The target was a transposase, or possibly one domain of it: MDILRHSYRKKGQIEFWFDEFPHSPAVLTPIRHYYFVRYVKWSRHDPPVTRKDLEKMEILANTMLGTLQDYRKRKAYKSPLS

The starting antibody Fv, with its heavy (HC) and light (LC) chains each numbered sequentially, was: VH: QVQLVQSGAEVKKPGASVKVSCKASGYTFTDYKMHWVRQAPGQGLEYMGWINPRNGRTNYAQKFQGRVTMTRDTSISTVYMEVRRLRSDDTAVYYCATLGRRLAVWGQGTLVTVSS VL: DIVMTQSPSSLSASVGDRVTITCRASQNIYFLLHWYQHEPGKAPKLLIYAADKLAGGVTSRFSGSGSGTDFTLTISTLQPEDFATYYCLQSAGLTFTFGGGTKVDIK

In silico complex, binder last:
Amino acid sequence: MDILRHSYRKKGQIEFWFDEFPHSPAVLTPIRHYYFVRYVKWSRHDPPVTRKDLEKMEILANTMLGTLQDYRKRKAYKSPLS
Amino acid sequence: QVQLVQSGAEVKKPGASVKVSCKASGYTFTDYKMHWVRQAPGQGLEYMGWINPRNGRTNYAQKFQGRVTMTRDTSISTVYMEVRRLRSDDTAVYYCATLGRRLAVWGQGTLVTVSS
Amino acid sequence: DIVMTQSPSSLSASVGDRVTITCRASQNIYFLLHWYQHEPGKAPKLLIYAADKLAGGVTSRFSGSGSGTDFTLTISTLQPEDFATYYCLQSAGLTFTFGGGTKVDIK
């Protein structure tokens, strides 16, 4: 999976198009220091979007935006004590 | 068709500088970072850094910090890479590469020879 | 910097052999690993990107696998034109890092 293009939206949201889902942009939302996929504008012309695909989209977007380090730390904040 | 065409081979003395050009065609120049990679004789590929042609921001690998400068001219879709204070161990083929983080397209390479 | 440890550094194999080359990253790089073929006198050629995706125009004899820290390039049936040096590249860091390379010699 790789990024085809992106487009900025209001409230700091960003749309990303991916080569495996060229008709189905993902809308990424900022949360503090990194981005999540809020939803995918899925098209029936594309394959179903799996949970693994959503994680790849988030990894690619945060890598391009320079926030991958903070994205990586998100799992540490959900330690067994929470 | 996406193409990267580099300037010709250069011979330099230690302590001099070299500036290699990379002219891009066949895609939107400002949409992709330009990366530079070199290979010394008998050595592996060595990553040098990138320039973002849209805004001119750069990032250099630690080994090259302070000696390398990358610039661009968007009017002619060209990136320049300069190495200052050349040493004999800077003798290498220098490549530009682009089309995403996967480095899908490469220039033909530029041999820079540093000898006294 | 993310260190890429590539092995073996060289190998000899016969036409028709299955060849495997490995890269190990010093930290989790997810799927952000790419494989290149490099012949002397030519520019490097992208073979596999994002760990397991075949680049355009590349023969399906090449395949990639792995995620996280451990990655493998496979040539299913070695051909005479596959005589080259192979490199992995990580693209998860602020700057990128190549593996040390694997020279494949035809026996």

Nothing was measured experimentally, and all structures and binding effects are computational predictions.

## Design 1: HC Arg102Tyr

HC Arg102, in CDR-H3, formed a salt bridge with Asp2 in the target's N-terminal loop. With HC Arg102Tyr in place, predicted binding fell sharply, and the starting design remained the current lead. The variant could not be placed reliably on the target. Tyrosine donates hydrogen bonds but carries no positive charge, so the loss of the ion pair was the likely cause.

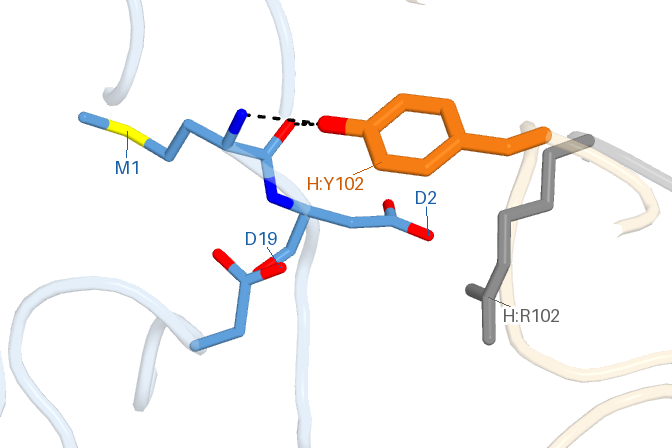
HC Arg102Tyr beside target Met1, Asp2 and Asp19, with the old side chain in gray, the new one in orange and the target residues in blue. Only one of the repeated predictions is pictured each time, with dashes for its possible hydrogen bonds; the text follows the consensus of the predictions, so the two can differ.

## Design 2: LC Phe31Ile

LC Phe31, in CDR-L1, lay against the helical target residues Lys56, Ile59 and Leu60. As far as predicted binding went, LC Phe31Ile was highly detrimental, and it was discarded. No dependable binding mode emerged. Isoleucine is also hydrophobic, but it is shorter and branches close to the backbone, and it probably could not cover the surface spanned by the flat ring.

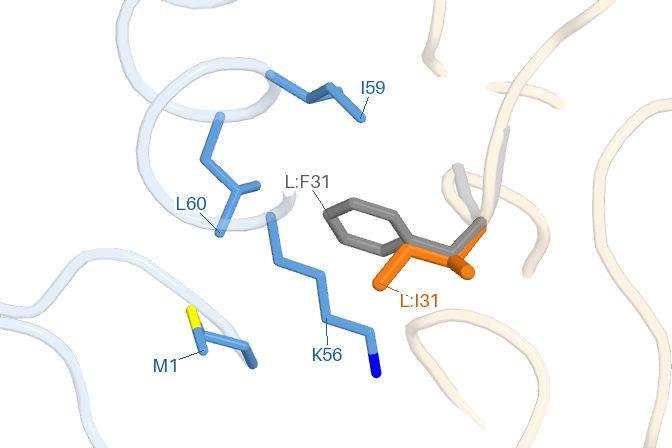
LC Phe31Ile laid onto the earlier design's pose, with target Met1, Lys56, Ile59 and Leu60.

## Design 3: LC Lys53Asn

LC Lys53, in CDR-L2, made a salt bridge with Glu20 in a target loop. The computed binding call for LC Lys53Asn was a large loss, so the current lead stood. The position of the variant on the target was uncertain. Asparagine has neither the charge nor the reach of lysine, which suggested that pairing with Glu20 helped to hold the antibody in place.

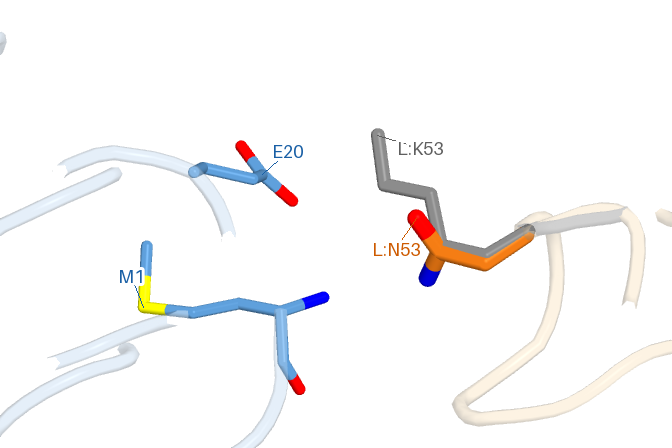
LC Lys53Asn superimposed on the earlier design's pose, with target Met1 and Glu20.

## Design 4: HC Tyr32Gln

HC Tyr32, in CDR-H1, only grazed Leu4 in a target strand. In the computational screen, HC Tyr32Gln was predicted to strengthen binding greatly, and this design became the current lead. The glutamine formed a hydrogen bond to the Leu4 backbone, while the one between LC Gln27 and target Arg72 disappeared. A flexible amide can meet the exposed backbone groups of a strand more readily than a rigid ring can, which plausibly explained the gain.

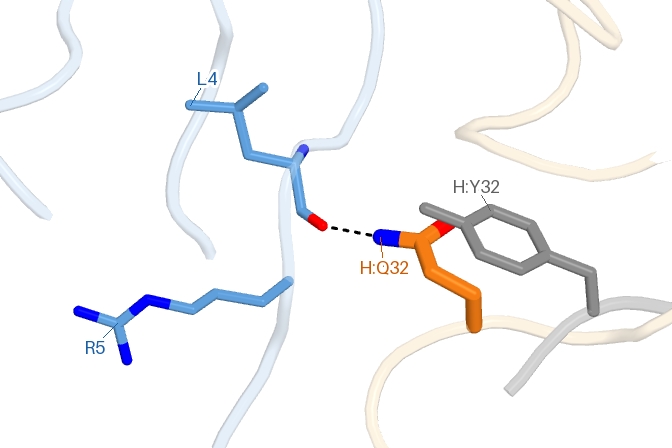
HC Tyr32Gln with target Leu4 and Arg5.

## Design 5: HC Arg101Asp

HC Arg101, in CDR-H3, made a backbone hydrogen bond with target Asp2 and rested against the helical Thr63. The HC Arg101Asp variant was predicted to bind far less tightly than the current lead and was set aside. It yielded no trustworthy arrangement of the complex. Aspartate offers little nonpolar surface for Thr63 and would bring a negative charge near target Asp2, and either effect could have been responsible.

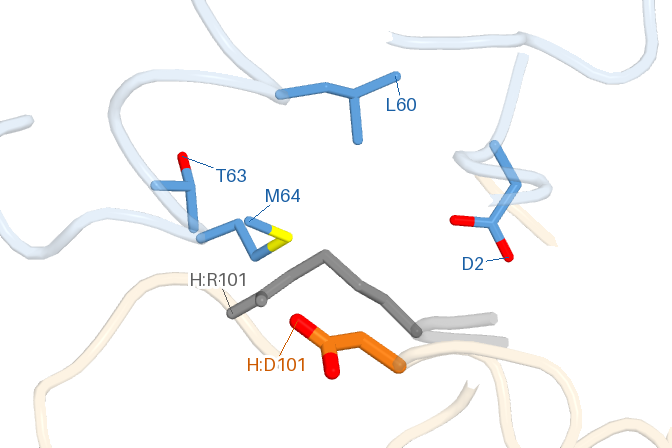
HC Arg101Asp laid onto the earlier design's pose, with target Asp2, Leu60, Thr63 and Met64.

## Design 6: LC Tyr30Leu

LC Tyr30, in CDR-L1, packed against the helical target residues Ile59, Leu68 and Arg72. What LC Tyr30Leu did to predicted binding was to reduce it greatly, and the tyrosine was kept. The variant did not settle into a reliable pose. Leucine covers less surface than an aromatic ring, which may have mattered in this particular background, although there were no dependable contacts to confirm it.

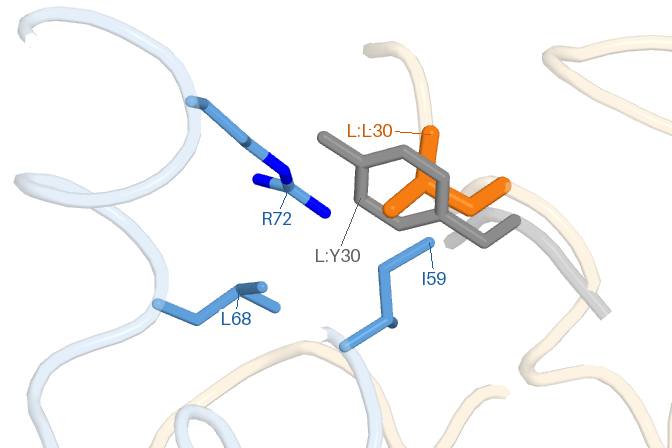
LC Tyr30Leu with target Ile59, Leu68 and Arg72.

## Design 7: LC Asn28Pro

LC Asn28, also in CDR-L1, made a backbone hydrogen bond with target Arg72. With LC Asn28Pro in place, modelled binding dropped steeply, and the mutation was rejected. The hydrogen bond survived, so the contacts did not account for the result. Proline restricts backbone geometry and may have strained the loop that also presented LC Tyr30, Phe31 and Leu32.

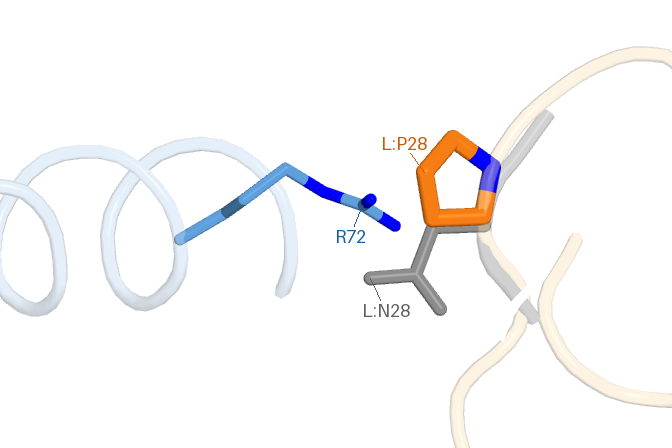
LC Asn28Pro with target Arg72.

## Design 8: HC Gly100Asn

HC Gly100, in CDR-H3, made only marginal contact with target Asp2 and Ile3. For predicted binding, HC Gly100Asn was strongly detrimental, and the glycine stayed. The asparagine found no stable partner. The hydrogen bond from HC Gln32 to target Leu4 was lost, as were the backbone hydrogen bonds of HC Arg101 and Arg102 with target Asp2. LC Gln27 gained packing and a hydrogen bond with target Arg72, evidently without compensating. The small size or conformational freedom of glycine probably let the loop sit close to the target's N-terminus.

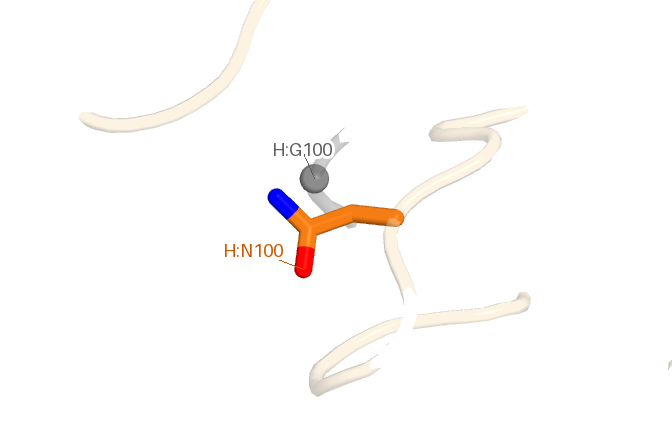
HC Gly100Asn with the old binder laid onto the new pose, where no target residue is near enough to be drawn.

## Design 9: LC Ala92Arg

LC Ala92, in CDR-L3, lightly brushed target Thr63 and Leu68. The predicted binding call for LC Ala92Arg was a large loss, leaving the current lead unchanged. The arginine packed against Leu68 but brought its positive charge close to target Arg72, which lost both its backbone hydrogen bond with LC Asn28 and its packing with LC Tyr30. Repulsion or crowding appeared to cost more than the added contact supplied.

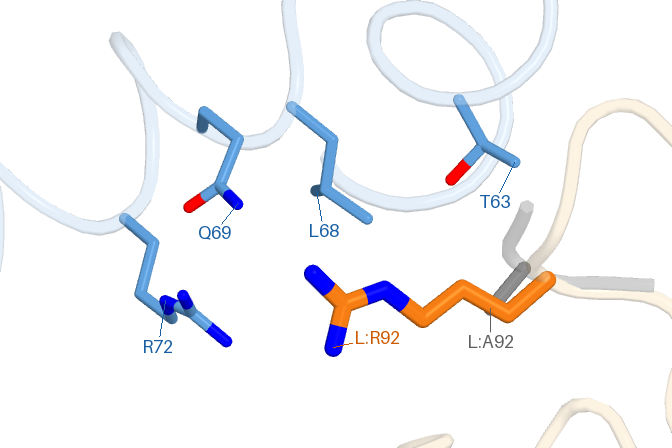
LC Ala92Arg with target Thr63, Leu68, Gln69 and Arg72.

## Design 10: HC Arg101Leu

This design returned to HC Arg101, which contacted target Asp2 through a backbone hydrogen bond and Thr63 through packing. In the screen, HC Arg101Leu was predicted to strengthen binding, and it joined HC Tyr32Gln in the current lead. Leucine preserved both interactions. Elsewhere, HC Lys33 gained a hydrogen bond to the backbone of target Met64, while LC Leu32 ceased to pack against target Leu60. Taken with the aspartate variant, this suggested that the position needed nonpolar bulk rather than a positive charge. Leucine supplies that bulk without placing a charged group in the interface.

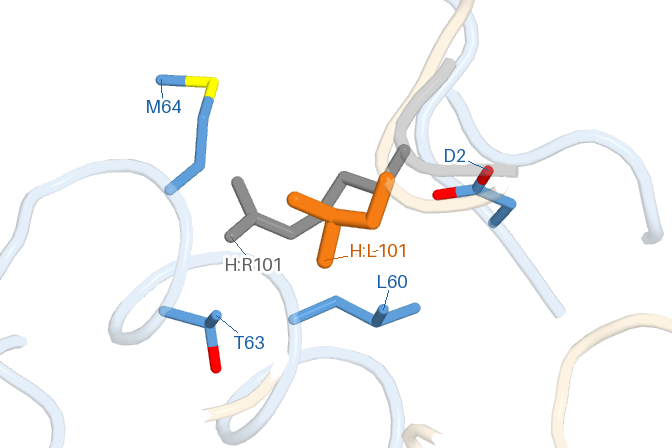
HC Arg101Leu with target Asp2, Leu60, Thr63 and Met64.

## Design 11: LC Lys53Arg

LC Lys53 was still paired with target Glu20. The LC Lys53Arg variant was predicted to bind less tightly than the current lead and was not carried forward. Arginine maintained the salt bridge, but its broader charged group also approached target Lys56. Retaining the ion pair probably explained why the penalty was milder than with asparagine, and repulsion from Lys56 why there was a penalty at all.

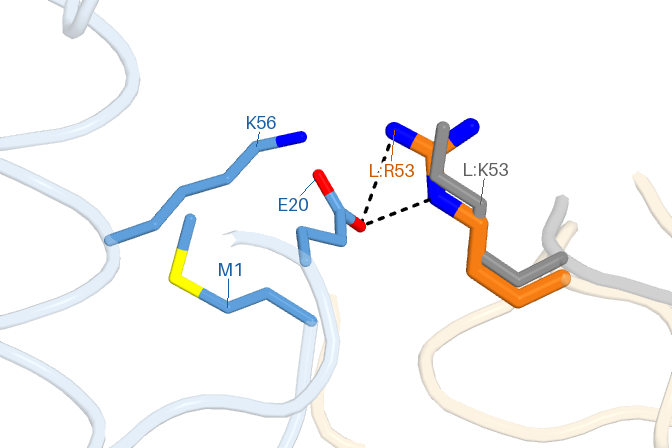
LC Lys53Arg with target Met1, Glu20 and Lys56.

## Design 12: HC Asp31Ser

HC Asp31, in CDR-H1, made glancing contact with Arg5 and His6 on the target strand. The effect of HC Asp31Ser on computed binding was a large reduction, and the aspartate was retained. Serine made a backbone hydrogen bond with His6, but the pose shifted, and the framework residue LC Tyr49 lost its packing against target Met1 and Asp19. The negative charge near Arg5 may have helped to orient the antibody despite the scant direct contact.

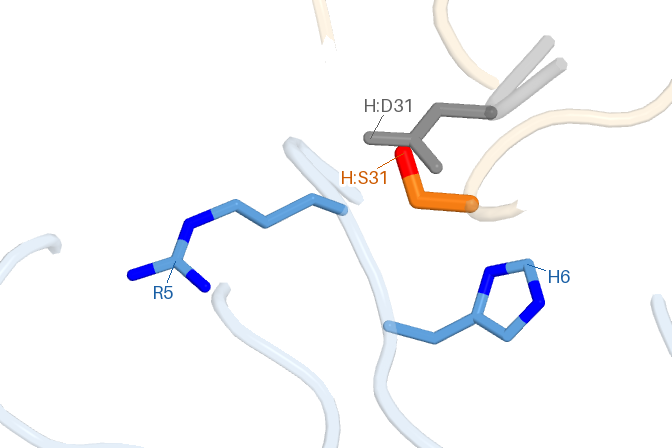
HC Asp31Ser with target Arg5 and His6.

## Design 13: LC Leu94Ser

LC Leu94, in CDR-L3, just reached Gly66 in a target loop. With LC Leu94Ser in place, predicted binding stayed about level, and the current lead was kept. The serine had no persistent contact with the target. Because a large nonpolar side chain could give way to a small polar one with little effect, this position seemed to be peripheral.

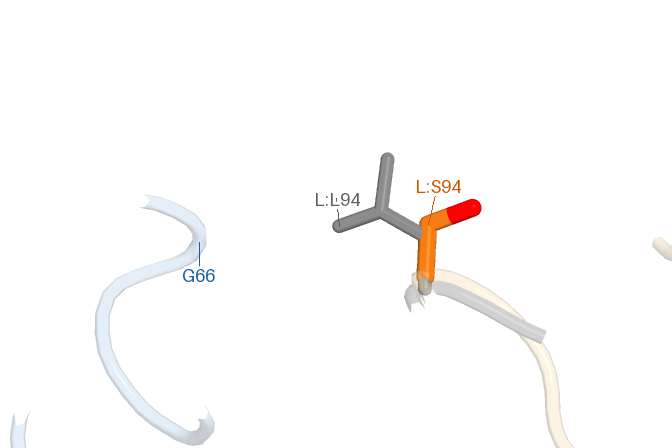
LC Leu94Ser with target Gly66.

## Design 14: LC Tyr30Leu with HC Leu101

The mutation of design 6 was repeated in the current lead, which now carried HC Leu101 and in which LC Tyr30 still lay against target Ile59, Leu68 and Arg72. As far as predicted binding went, LC Tyr30Leu was roughly neutral here, and it was not adopted. Leucine packed against Ile59 and Arg72 but no longer reached Leu68, while LC Asn28 gained packing and a further hydrogen bond with Arg72. Those contacts may have offset the missing ring. The two backgrounds differed only at HC position 101, so firmer anchoring there may have made the smaller side chain tolerable.

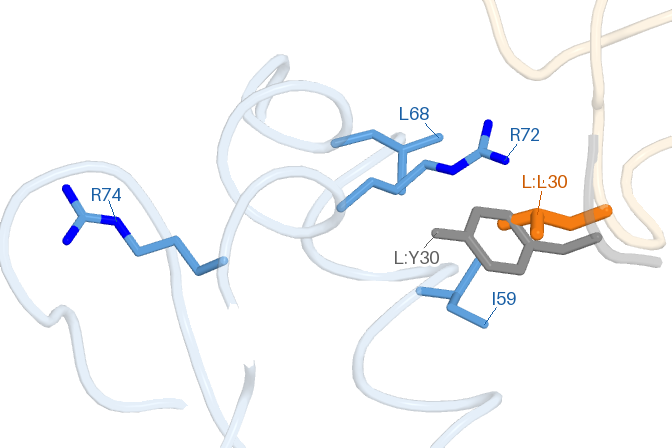
LC Tyr30Leu with target Ile59, Leu68, Arg72 and Arg74.

## Design 15: LC Asn28Asp/Phe96Met

LC Asn28 held its backbone hydrogen bond with target Arg72, whereas LC Phe96, in CDR-L3, had no lasting contact with the target. The predicted binding call for LC Asn28Asp/Phe96Met was a gain, and the pair entered the current lead. LC Asp28 kept the hydrogen bond, and LC Met96 likewise made no stable contact, so the contacts did not explain the improvement. A negative charge could suit the surroundings of Arg72 without the backbone restriction of proline, and methionine could alter packing within the antibody. Neither mutation was tested alone, so neither could be given the credit.

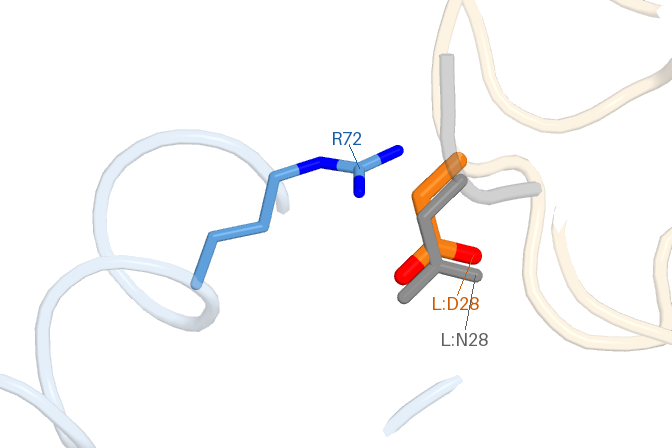
LC Asn28Asp with target Arg72.

## The final design and the target's preferences

The best design overall carried HC Tyr32Gln/Arg101Leu and LC Asn28Asp/Phe96Met. It was predicted to bind far more tightly than the starting antibody, with a confidently modelled interface.

Its sequence was: VH: QVQLVQSGAEVKKPGASVKVSCKASGYTFTDQKMHWVRQAPGQGLEYMGWINPRNGRTNYAQKFQGRVTMTRDTSISTVYMEVRRLRSDDTAVYYCATLGLRLAVWGQGTLVTVSS VL: DIVMTQSPSSLSASVGDRVTITCRASQDIYFLLHWYQHEPGKAPKLLIYAADKLAGGVTSRFSGSGSGTDFTLTISTLQPEDFATYYCLQSAGLTMTFGGGTKVDIK

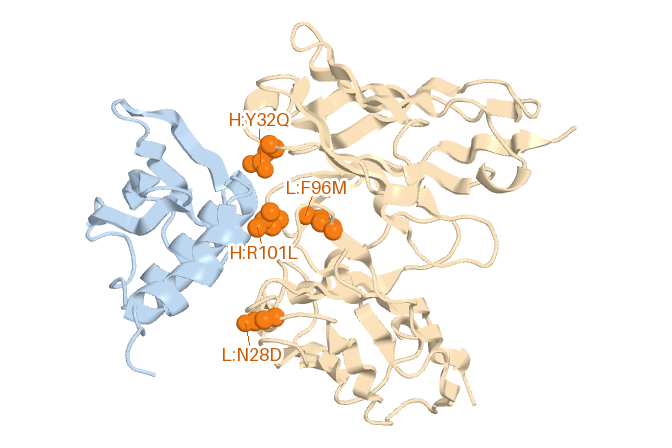
The whole final complex, with the target in pale blue, the binder in pale orange and the side chains that differ from the start as orange spheres.

Around the target's N-terminus, the predictions favored polar and charged partners: arginine at HC 102 for Asp2, glutamine at HC 32 for the Leu4 backbone, aspartate at HC 31 beside Arg5, and lysine at LC 53 for Glu20. On the helical surface they favored nonpolar packing, with leucine at HC 101 against Thr63 and phenylalanine at LC 31 across Lys56, Ile59 and Leu60. Tyrosine at LC 30 was the safer cover for Ile59, Leu68 and Arg72, since leucine was tolerated in only one background. Aspartate at LC 28 was supported only together with methionine at LC 96.

Other contacts in the final model were never tested by mutation. HC Lys33 bonded to the target's Met64 backbone, HC Arg54 engaged His6 and Tyr8, LC Leu32 packed against Ile59 and Thr63, and LC Tyr49 met Met1, Asp2 and Asp19.

The predictions argued against breaking either salt bridge, placing an acid at HC 101, or bringing extra positive charge close to target Lys56 or Arg72. They also favored keeping glycine at HC 100 and avoiding proline at LC 28, where the shape of the loop appeared to matter.